How does a nanobody grip a patch of helices and loops where aromatic rings and proline lie among charged side chains and exposed backbone? The site on this bacterial MaoC-like domain-containing protein poses that problem: covering greasy surface while still giving polar groups a partner. Every structure and binding effect described here is computed rather than measured.

Target: MRVITVTTTGKIWLFNDSLVIYSEISGIFVTVYNAFTQQNKKYMEKVIINSYEDFEKLVGQQIGVSEYVELTQERINLFADATLDHQWIHIDTERAKTESPFKSTIAHGYLTLSMLPHLWNQIIEVNNLKMMINYGMDKMKFGQAVLSGQSIRLVASLHSLANLRGVAKAEIKFAIEIQGEKKKALEGIAVFLYYFN

Starting nanobody: QVQLQESGGGLVQAGGSLRLSCAASGSTSRINFMGWYRQAPGKEREFVAGIWKDGSTNYADSVKGRFTISRDNDTVYLQMNSLKPEDTAVYYCAAWIFSNGSSSRLYEYWGQGTQVTVSS

Structure prediction before any mutation:
């Protein structure tokens, strides 16, 4: 067992990408799954907002970057069914092999956009809410197509915040990045309304 | 509405070269992608080469290194070098418009095709 990092408090070590904790109660080493295999989302750097004032501290700053999510052909097919958009470029995998310049099907641009709430929830937790409303979008533009099987993530910043008689109107500057690609899948400003208790 | 006119097809001996042209007219400012497809008798139409509005290009594996696609305004060219009998087909120009509006629809426009014949 090779020790990479040792702390003097809590007896925590890194062994070949695994965290090892010495339990003072049991007197033995306990292997904790490392960040590479069993990372709990609760331990990711998620921004916690309990009030308008907590939100206000982030104006003009990057809030966070989500994990990557794969846009599988199965997910694309489900979105096609849900939206009645069965264009061949999205769903016909055999035709796409020969007729698509991507040699693959591609995700609907709106599927990529529709992943935003899921990815946003990975970045931030807003507590003490009556409700939250997905109010709208501004300055949005679609960019590079996302191929079936590629992974995307959200990068988000707090562009502005306004208090409208107790309602927090947050304008989130965002980009959806494609893993391994320089060009973005889409970008814009998402507008969320947060109703605090 | 987009109209496409191909030219430059013909008969050539194996190892030779041809240059295909495709002129687009009509509402061309919205074209996101222009490309060449080919169809040999009894076979499915297949992608050959394409060029995006930003200048990036894609090629089928079967033509990579031999064919070069380029654009000059609303005209797209396919330089075909080292031609093989297997390249014999009708070559079609295509133009794509991706709607970025509420529907995100793909609109396809096709030319009438130009015959390329490569003799042994």
């Amino acid at each position: 067992m090779r020790v990479i990092t040792v702390t003097t408090t809590g007896k925590i070590w890194l062994f070949n990408d695994s965290l090892v904790i010495y339990s003072e109660i049991s007197g033995i080493f306990v292997t904790v799954y490392n960040a590479f295999t069993q990372q709990n989302k609760k331990y990711m750097e998620k921004v916690i907002i309990n009030s308008y004032e907590d939100f206000e501290k982030l104006v003009g700053q990057q809030i966070g970057v989500s994990e990557y999510v794969e846009l599988t052909q199965e997910r694309i097919n489900l979105f096609a069914d849900a939206t009645l958009d069965h264009q061949w470029i999205h769903i016909d995998t055999e035709r796409a092999k020969t007729e698509s310049p991507f040699k693959s099907t591609i995700a609907h641009g709106y599927l990529t956009l529709s992943m935003l709430p899921h990815l946003w929830n990975q970045i931030i937790e807003v507590n003490n809410l009556k409700m939250m409303i997905n109010y709208g979008m501004d300055k949005m533009k679609f960019g590079q197509a996302v191929l079936s099987g590629q992974s995307i993530r959200l990068v988000a910043s707090l562009h502005s915040l306004a208090n409208l008689r107790g309602v927090a109107k947050a304008e989130i500057k965002f980009a959806i990045e494609i893993q391994g690609e320089k060009k973005k899948a889409l970008e814009g400003i998402a507008v969320f309304l947060y109703y605090f208790n | 509405q987009v109209q496409l006119q191909e030219s430059g097809g013909g008969l050539v001996q194996a190892g030779g070269s041809l240059r295909l042209s495709c002129a687009a007219s009509g509402s061309t400012s919205r074209i996101n992608f222009m490309g060449w497809y080919r169809q040999a008798p009894g076979k499915e139409r297949e992608f050959v080469a394409g060029i995006w509005k930003d200048g990036s290009t894609n090629y089928a594996d079967s033509v990579k290194g031999r064919f070069t696609i380029s654009r000059d305004n609303d005209t797209v060219y396919l330089q075909m070098n080292s031609l093989k009998p297997e390249d014999t087909a009708v070559y079609y120009c295509a133009a794509w418009i991706f709607s970025n509006g509420s529907s995100s629809r793909l609109y396809e426009y096709w030319g009438q095709g130009t015959q390329v014949t490569v003799s042994s």

Numbering is sequential along each chain, not by an antibody scheme, and all edits are to the binder. At the start, binder F33, F47, W52 and W96 gather around target P101, while the framework meets target E99 and CDR3 reaches target Q87, W88 and Y110. This design is the first baseline.

## Mutant 1: L106F

Bearing L106F, the binder is predicted to bind less strongly. L106, in CDR3, hydrogen-bonds through its backbone to target Q87. Phenylalanine has the same backbone, so its bulk may be the difficulty, but the mutant yields no reliable pose to confirm this.

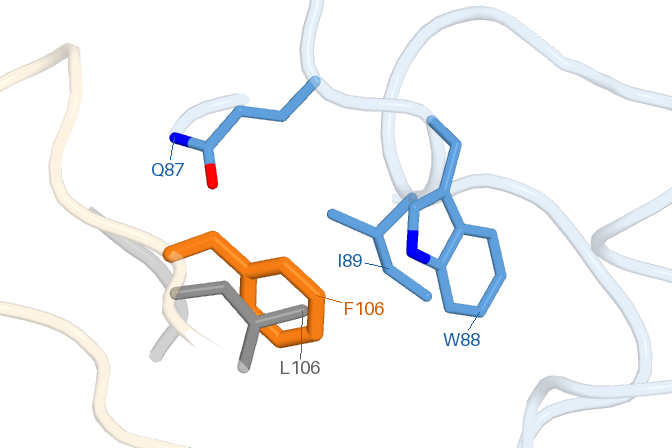
L106F beside target Q87, W88 and I89, with the old side chain gray, the new one orange and target residues blue. The close-ups each come from a single predicted structure, whose polar contacts are dashed; the text goes by what most predictions agree on, which may be fewer bonds.

## Mutant 2: D54E/N58Q/S104I

D54E/N58Q/S104I seems binding-neutral in the model. In CDR2, E54 only grazes target K183, where D54 makes a salt bridge, while the longer Q58 gains a hydrogen bond to the backbone of target P101. In CDR3, I104 improves on serine's faint contacts, lying against target F142 and bonding through its backbone to Q87. Binder F47 loses its packing with target E99. Gains and losses may cancel, and the baseline stays.

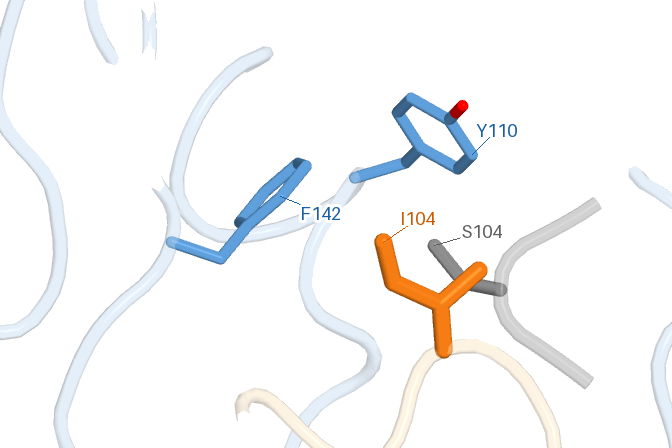
S104I with target Y110 and F142.

## Mutant 3: E108K

The predicted effect of E108K on binding is negative. E108, in CDR3, hydrogen-bonds to target W88. Lysine cannot accept a bond from the indole NH, and it brings positive charge near target R95. Either could matter, though no dependable pose emerges.

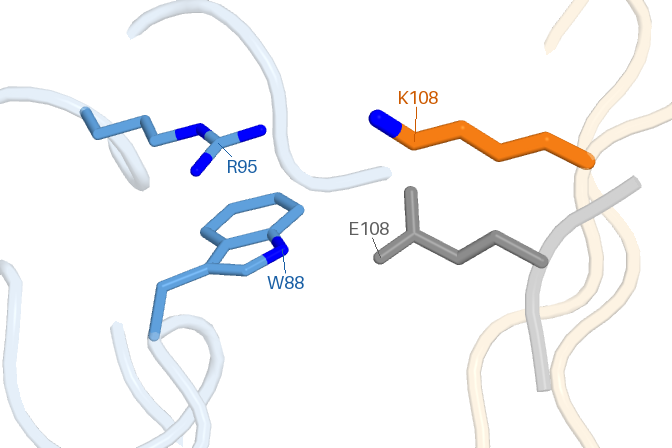
E108K with target W88 and R95.

## Mutant 4: F33I

The F33I variant loses predicted affinity. F33, in CDR1, rests against target P101, and flat aromatic faces pair well with proline rings. Branched isoleucine probably covers the proline less well, although its placement is uncertain.

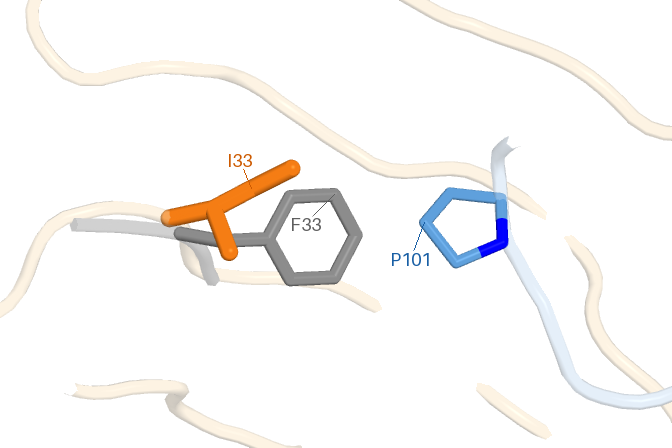
F33I, laid onto the baseline pose, with target P101.

## Mutant 5: F33V/D54N/S104L

Against the baseline, F33V/D54N/S104L is predicted to make a poorer binder. It removes the ring at target P101 and the charge paired with K183, and puts leucine where serine brushes target D85 and Q87. Ring loss fits mutant 4, but without a trustworthy pose or separate tests, the blame cannot be divided.

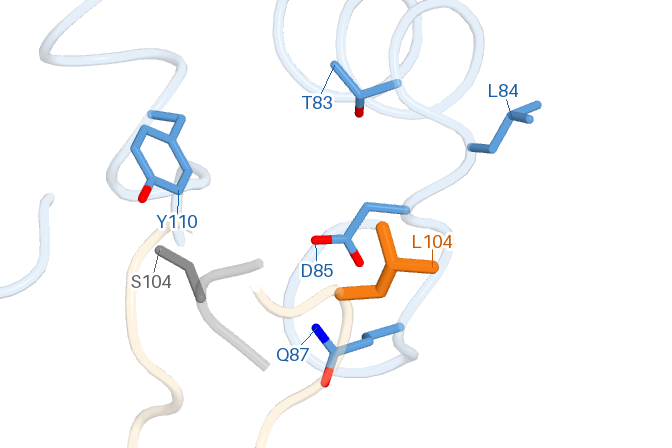
S104L, laid onto the baseline pose, with target T83, L84, D85, Q87 and Y110.

## Mutant 6: S102T/S103A/R105Q

With S102T/S103A/R105Q, computed association is disfavored relative to the baseline. In CDR3, the backbone of S102 bonds to target Y110, while S103 and R105 lightly touch target D85 and Q87, respectively. Branching at 102 or lost polar groups could unsettle the loop, but the model cannot place the mutant securely.

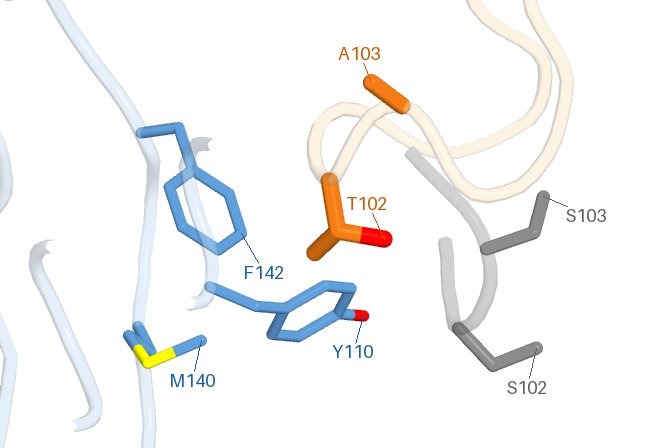
S102T and S103A, laid onto the baseline pose, with target Y110, M140 and F142.

## Mutant 7: S103G/S104D/E108N

Bearing S103G/S104D/E108N, the binder is predicted to bind more strongly. Where S104 makes only glancing contact, D104 packs against target H108, bonds through its backbone to Q87, and hydrogen-bonds to the backbone of G109. A short carboxylate suits an exposed backbone NH, and flexible G103, now brushing target Q87 instead of D85, may help it settle.

N108 gives up the bond to target W88 and only skims E99, so that bond is dispensable in this combination. Binder F47 shifts its packing from target E99 to K103. No edit is isolated, and all three enter the baseline.

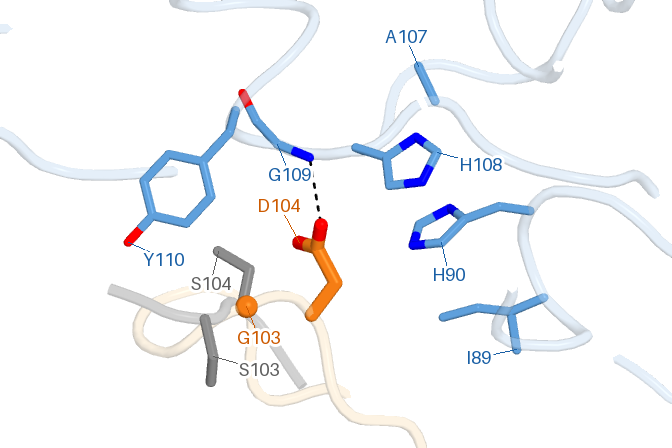
S104D and S103G with target I89, H90, A107, H108, G109 and Y110.

## Mutant 8: R105N

R105N seems to hurt binding in the model. R105, in CDR3, has only a marginal contact with target Q87, and the mutant has no credible pose. The contacts do not explain the loss.

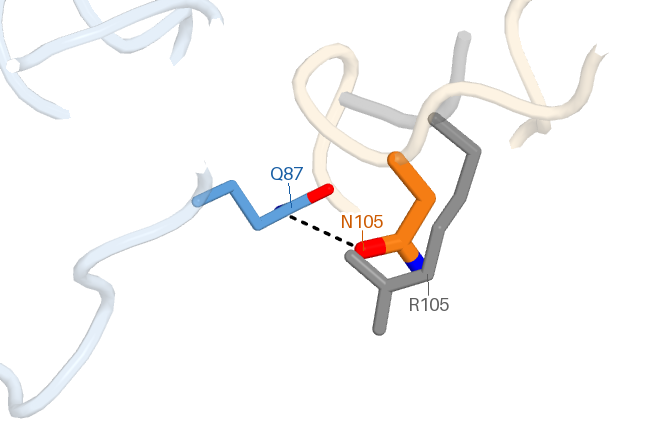
R105N with target Q87.

## Mutant 9: D54M/N100S/N108V

The predicted effect of D54M/N100S/N108V is strongly negative. Methionine cannot keep the salt bridge to target K183, serine shortens a CDR3 residue lying against target F142, and valine puts a nonpolar group near target E99. With no reliable pose, these remain candidate causes.

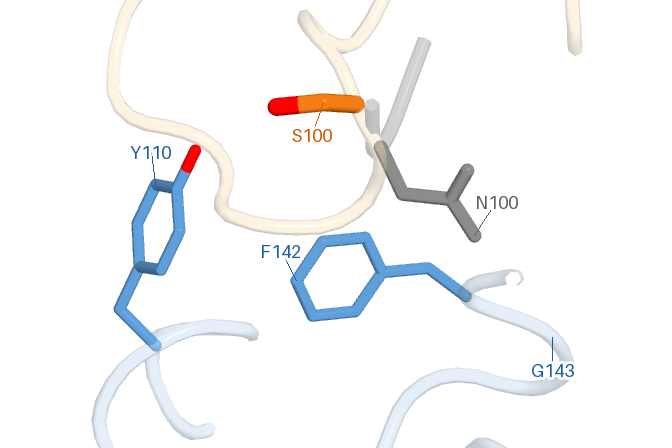
N100S with target Y110, F142 and G143.

## Mutant 10: L106F

The L106F variant gains predicted affinity. In this baseline L106 already packs against target W88, and the broader phenylalanine covers both W88 and I89. The same edit scores as a loss in mutant 1, so the intervening S103G/S104D/E108N probably positions the loop to accommodate a ring. F106 is carried forward.

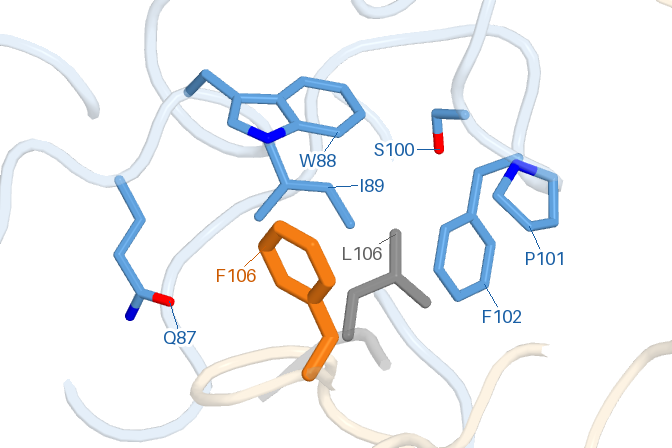
L106F with target Q87, W88, I89, S100, P101 and F102.

## Mutant 11: F33Y/D54E/S102L

F33Y/D54E/S102L is predicted to leave the binder poorer than the baseline. Y33 still sits on target P101, but E54 loses the salt bridge to K183. L102 merely grazes target Y110, whereas S102 packs against F142. The lost contacts are plausible causes, though tyrosine's added hydroxyl is not cleared.

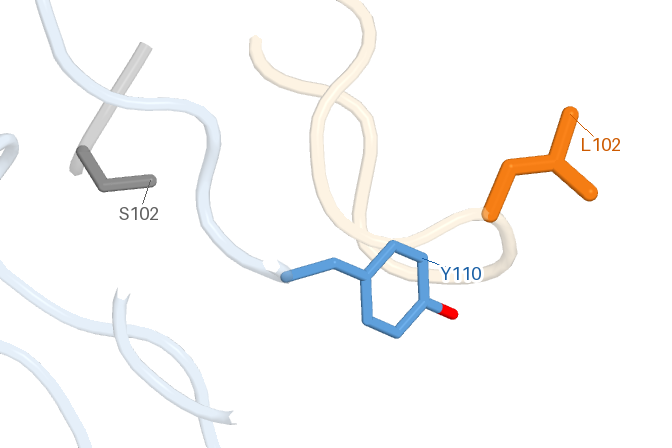
S102L with target Y110, the old binder laid onto the new pose.

## Mutant 12: S99F

With S99F, computed association is favored over the baseline. Neither side chain at this CDR3 position touches the target steadily. Elsewhere, binder G101 gains backbone-to-backbone bonding with target Q144, W96 packs against target S100, and D104 against target H90, while the D54 salt bridge to target K183 disappears. The ring may act indirectly by reshaping the loop. F99 joins the baseline.

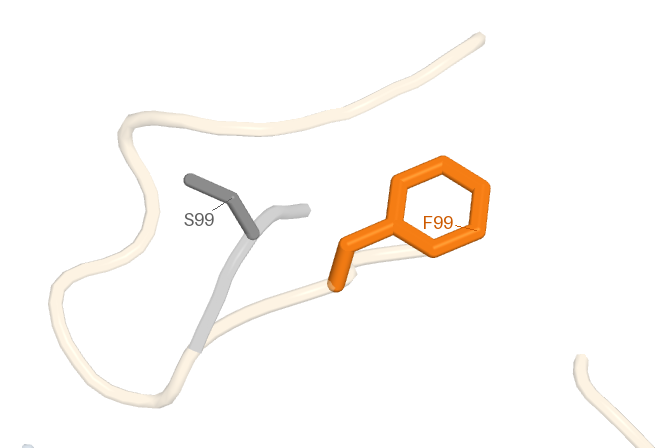
S99F, with no target residue close enough to draw.

## Mutant 13: F33M/N58K/G103L

Bearing F33M/N58K/G103L, the binder is predicted to bind far less strongly. Methionine removes the ring at target P101. N58 lies against target K103, so lysine there risks repulsion. G103 sits close to target I89, F102, I106 and A145, where leucine may not fit. No secure pose distinguishes these explanations.

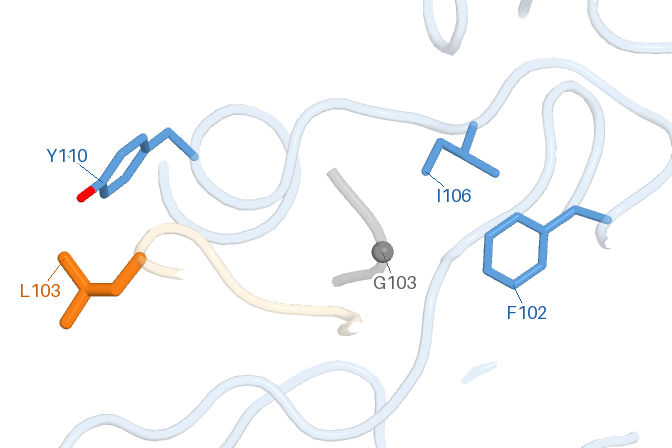
G103L, laid onto the baseline pose, with target F102, I106 and Y110.

## Mutant 14: N100G

N100G seems to hurt modelled binding. Position 100 has no lasting target contact before or after. Binder D104 gains packing with target H108, but neighboring G101 loses its backbone bond to target Q144. Adjacent glycines may loosen the loop in this setting.

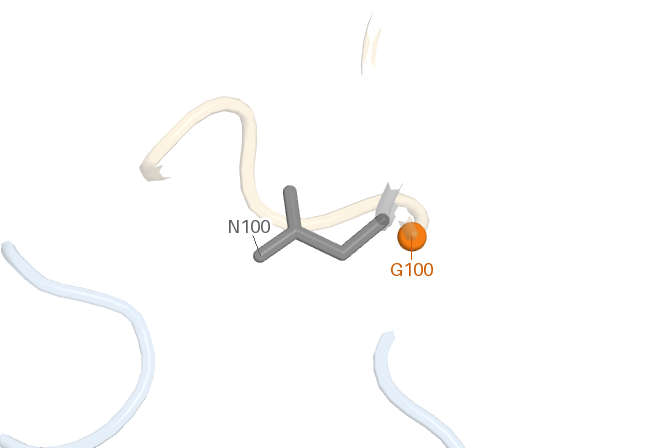
N100G, with no target residue close enough to draw.

## Mutant 15: R30S/N100G/Y107K

The predicted effect of R30S/N100G/Y107K is positive. None of these positions, 30 in CDR1 or 100 and 107 in CDR3, contacts the target steadily before or after. Binder D104 again gains packing with target H108, but this time G101 keeps its bond to target Q144. Since N100G alone is unfavorable, R30S, Y107K or both appear to compensate, by a route the contacts do not reveal. All three are kept.

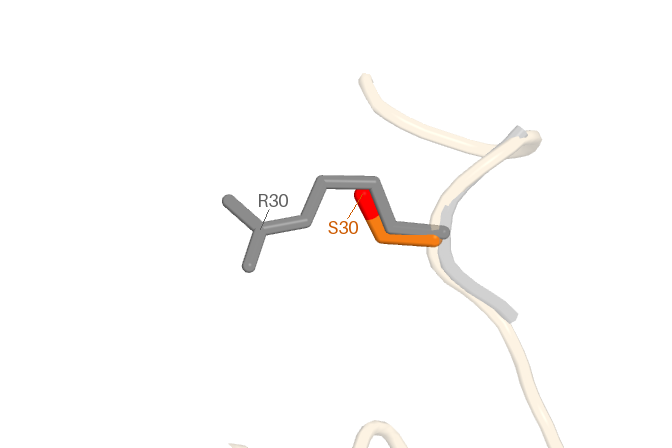
R30S, with no target residue close enough to draw.

## The resulting design

The best design carries R30S/S99F/N100G/S103G/S104D/F106 in place of L106/Y107K/E108N. It is predicted to bind far better than the start, with a confidently modelled interface.

Final nanobody: QVQLQESGGGLVQAGGSLRLSCAASGSTSSINFMGWYRQAPGKEREFVAGIWKDGSTNYADSVKGRFTISRDNDTVYLQMNSLKPEDTAVYYCAAWIFFGGSGDRFKNYWGQGTQVTVSS

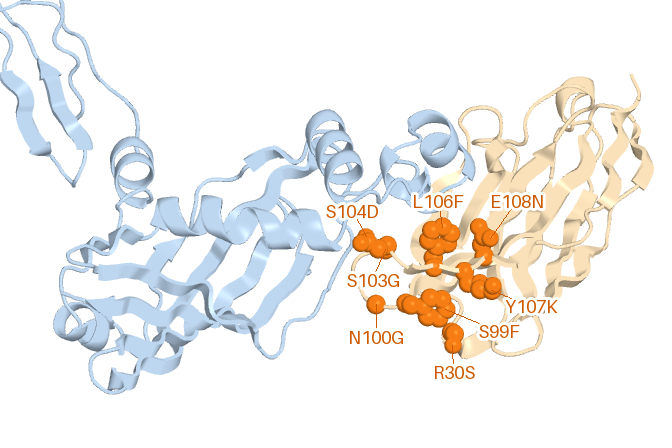
The final complex, with the target pale blue, the binder pale orange and side chains that differ from the start as orange spheres.

## What this target wants

The predictions favor aromatic cover for target P101, supplied by binder F33, W52, W96 and F98, with W52 and F98 also meeting target F102. Target W88 and I89 suit a phenylalanine at binder 106, provided the surrounding loop accommodates it. Binder Y37 and W110 meet target E99, while F47 and N58 lie against target K103.

Along CDR3, the predictions favor small residues and backbone hydrogen bonds: G101 pairing with target Q144 and A145, S102 against target F142, glycine at 103, and aspartate at 104 engaging target Q87, H90, H108 and G109. The salt bridge to target K183 is dispensable in the later designs.

They disfavor isoleucine at binder 33, lysine at 108 and asparagine at 105. Other non-aromatic residues at 33, bulk at 102 or 103, and lysine at 58 are suspect, but appear only in combined edits. Positions without steady contacts also matter, and an edit's predicted value can reverse when the rest of the loop changes.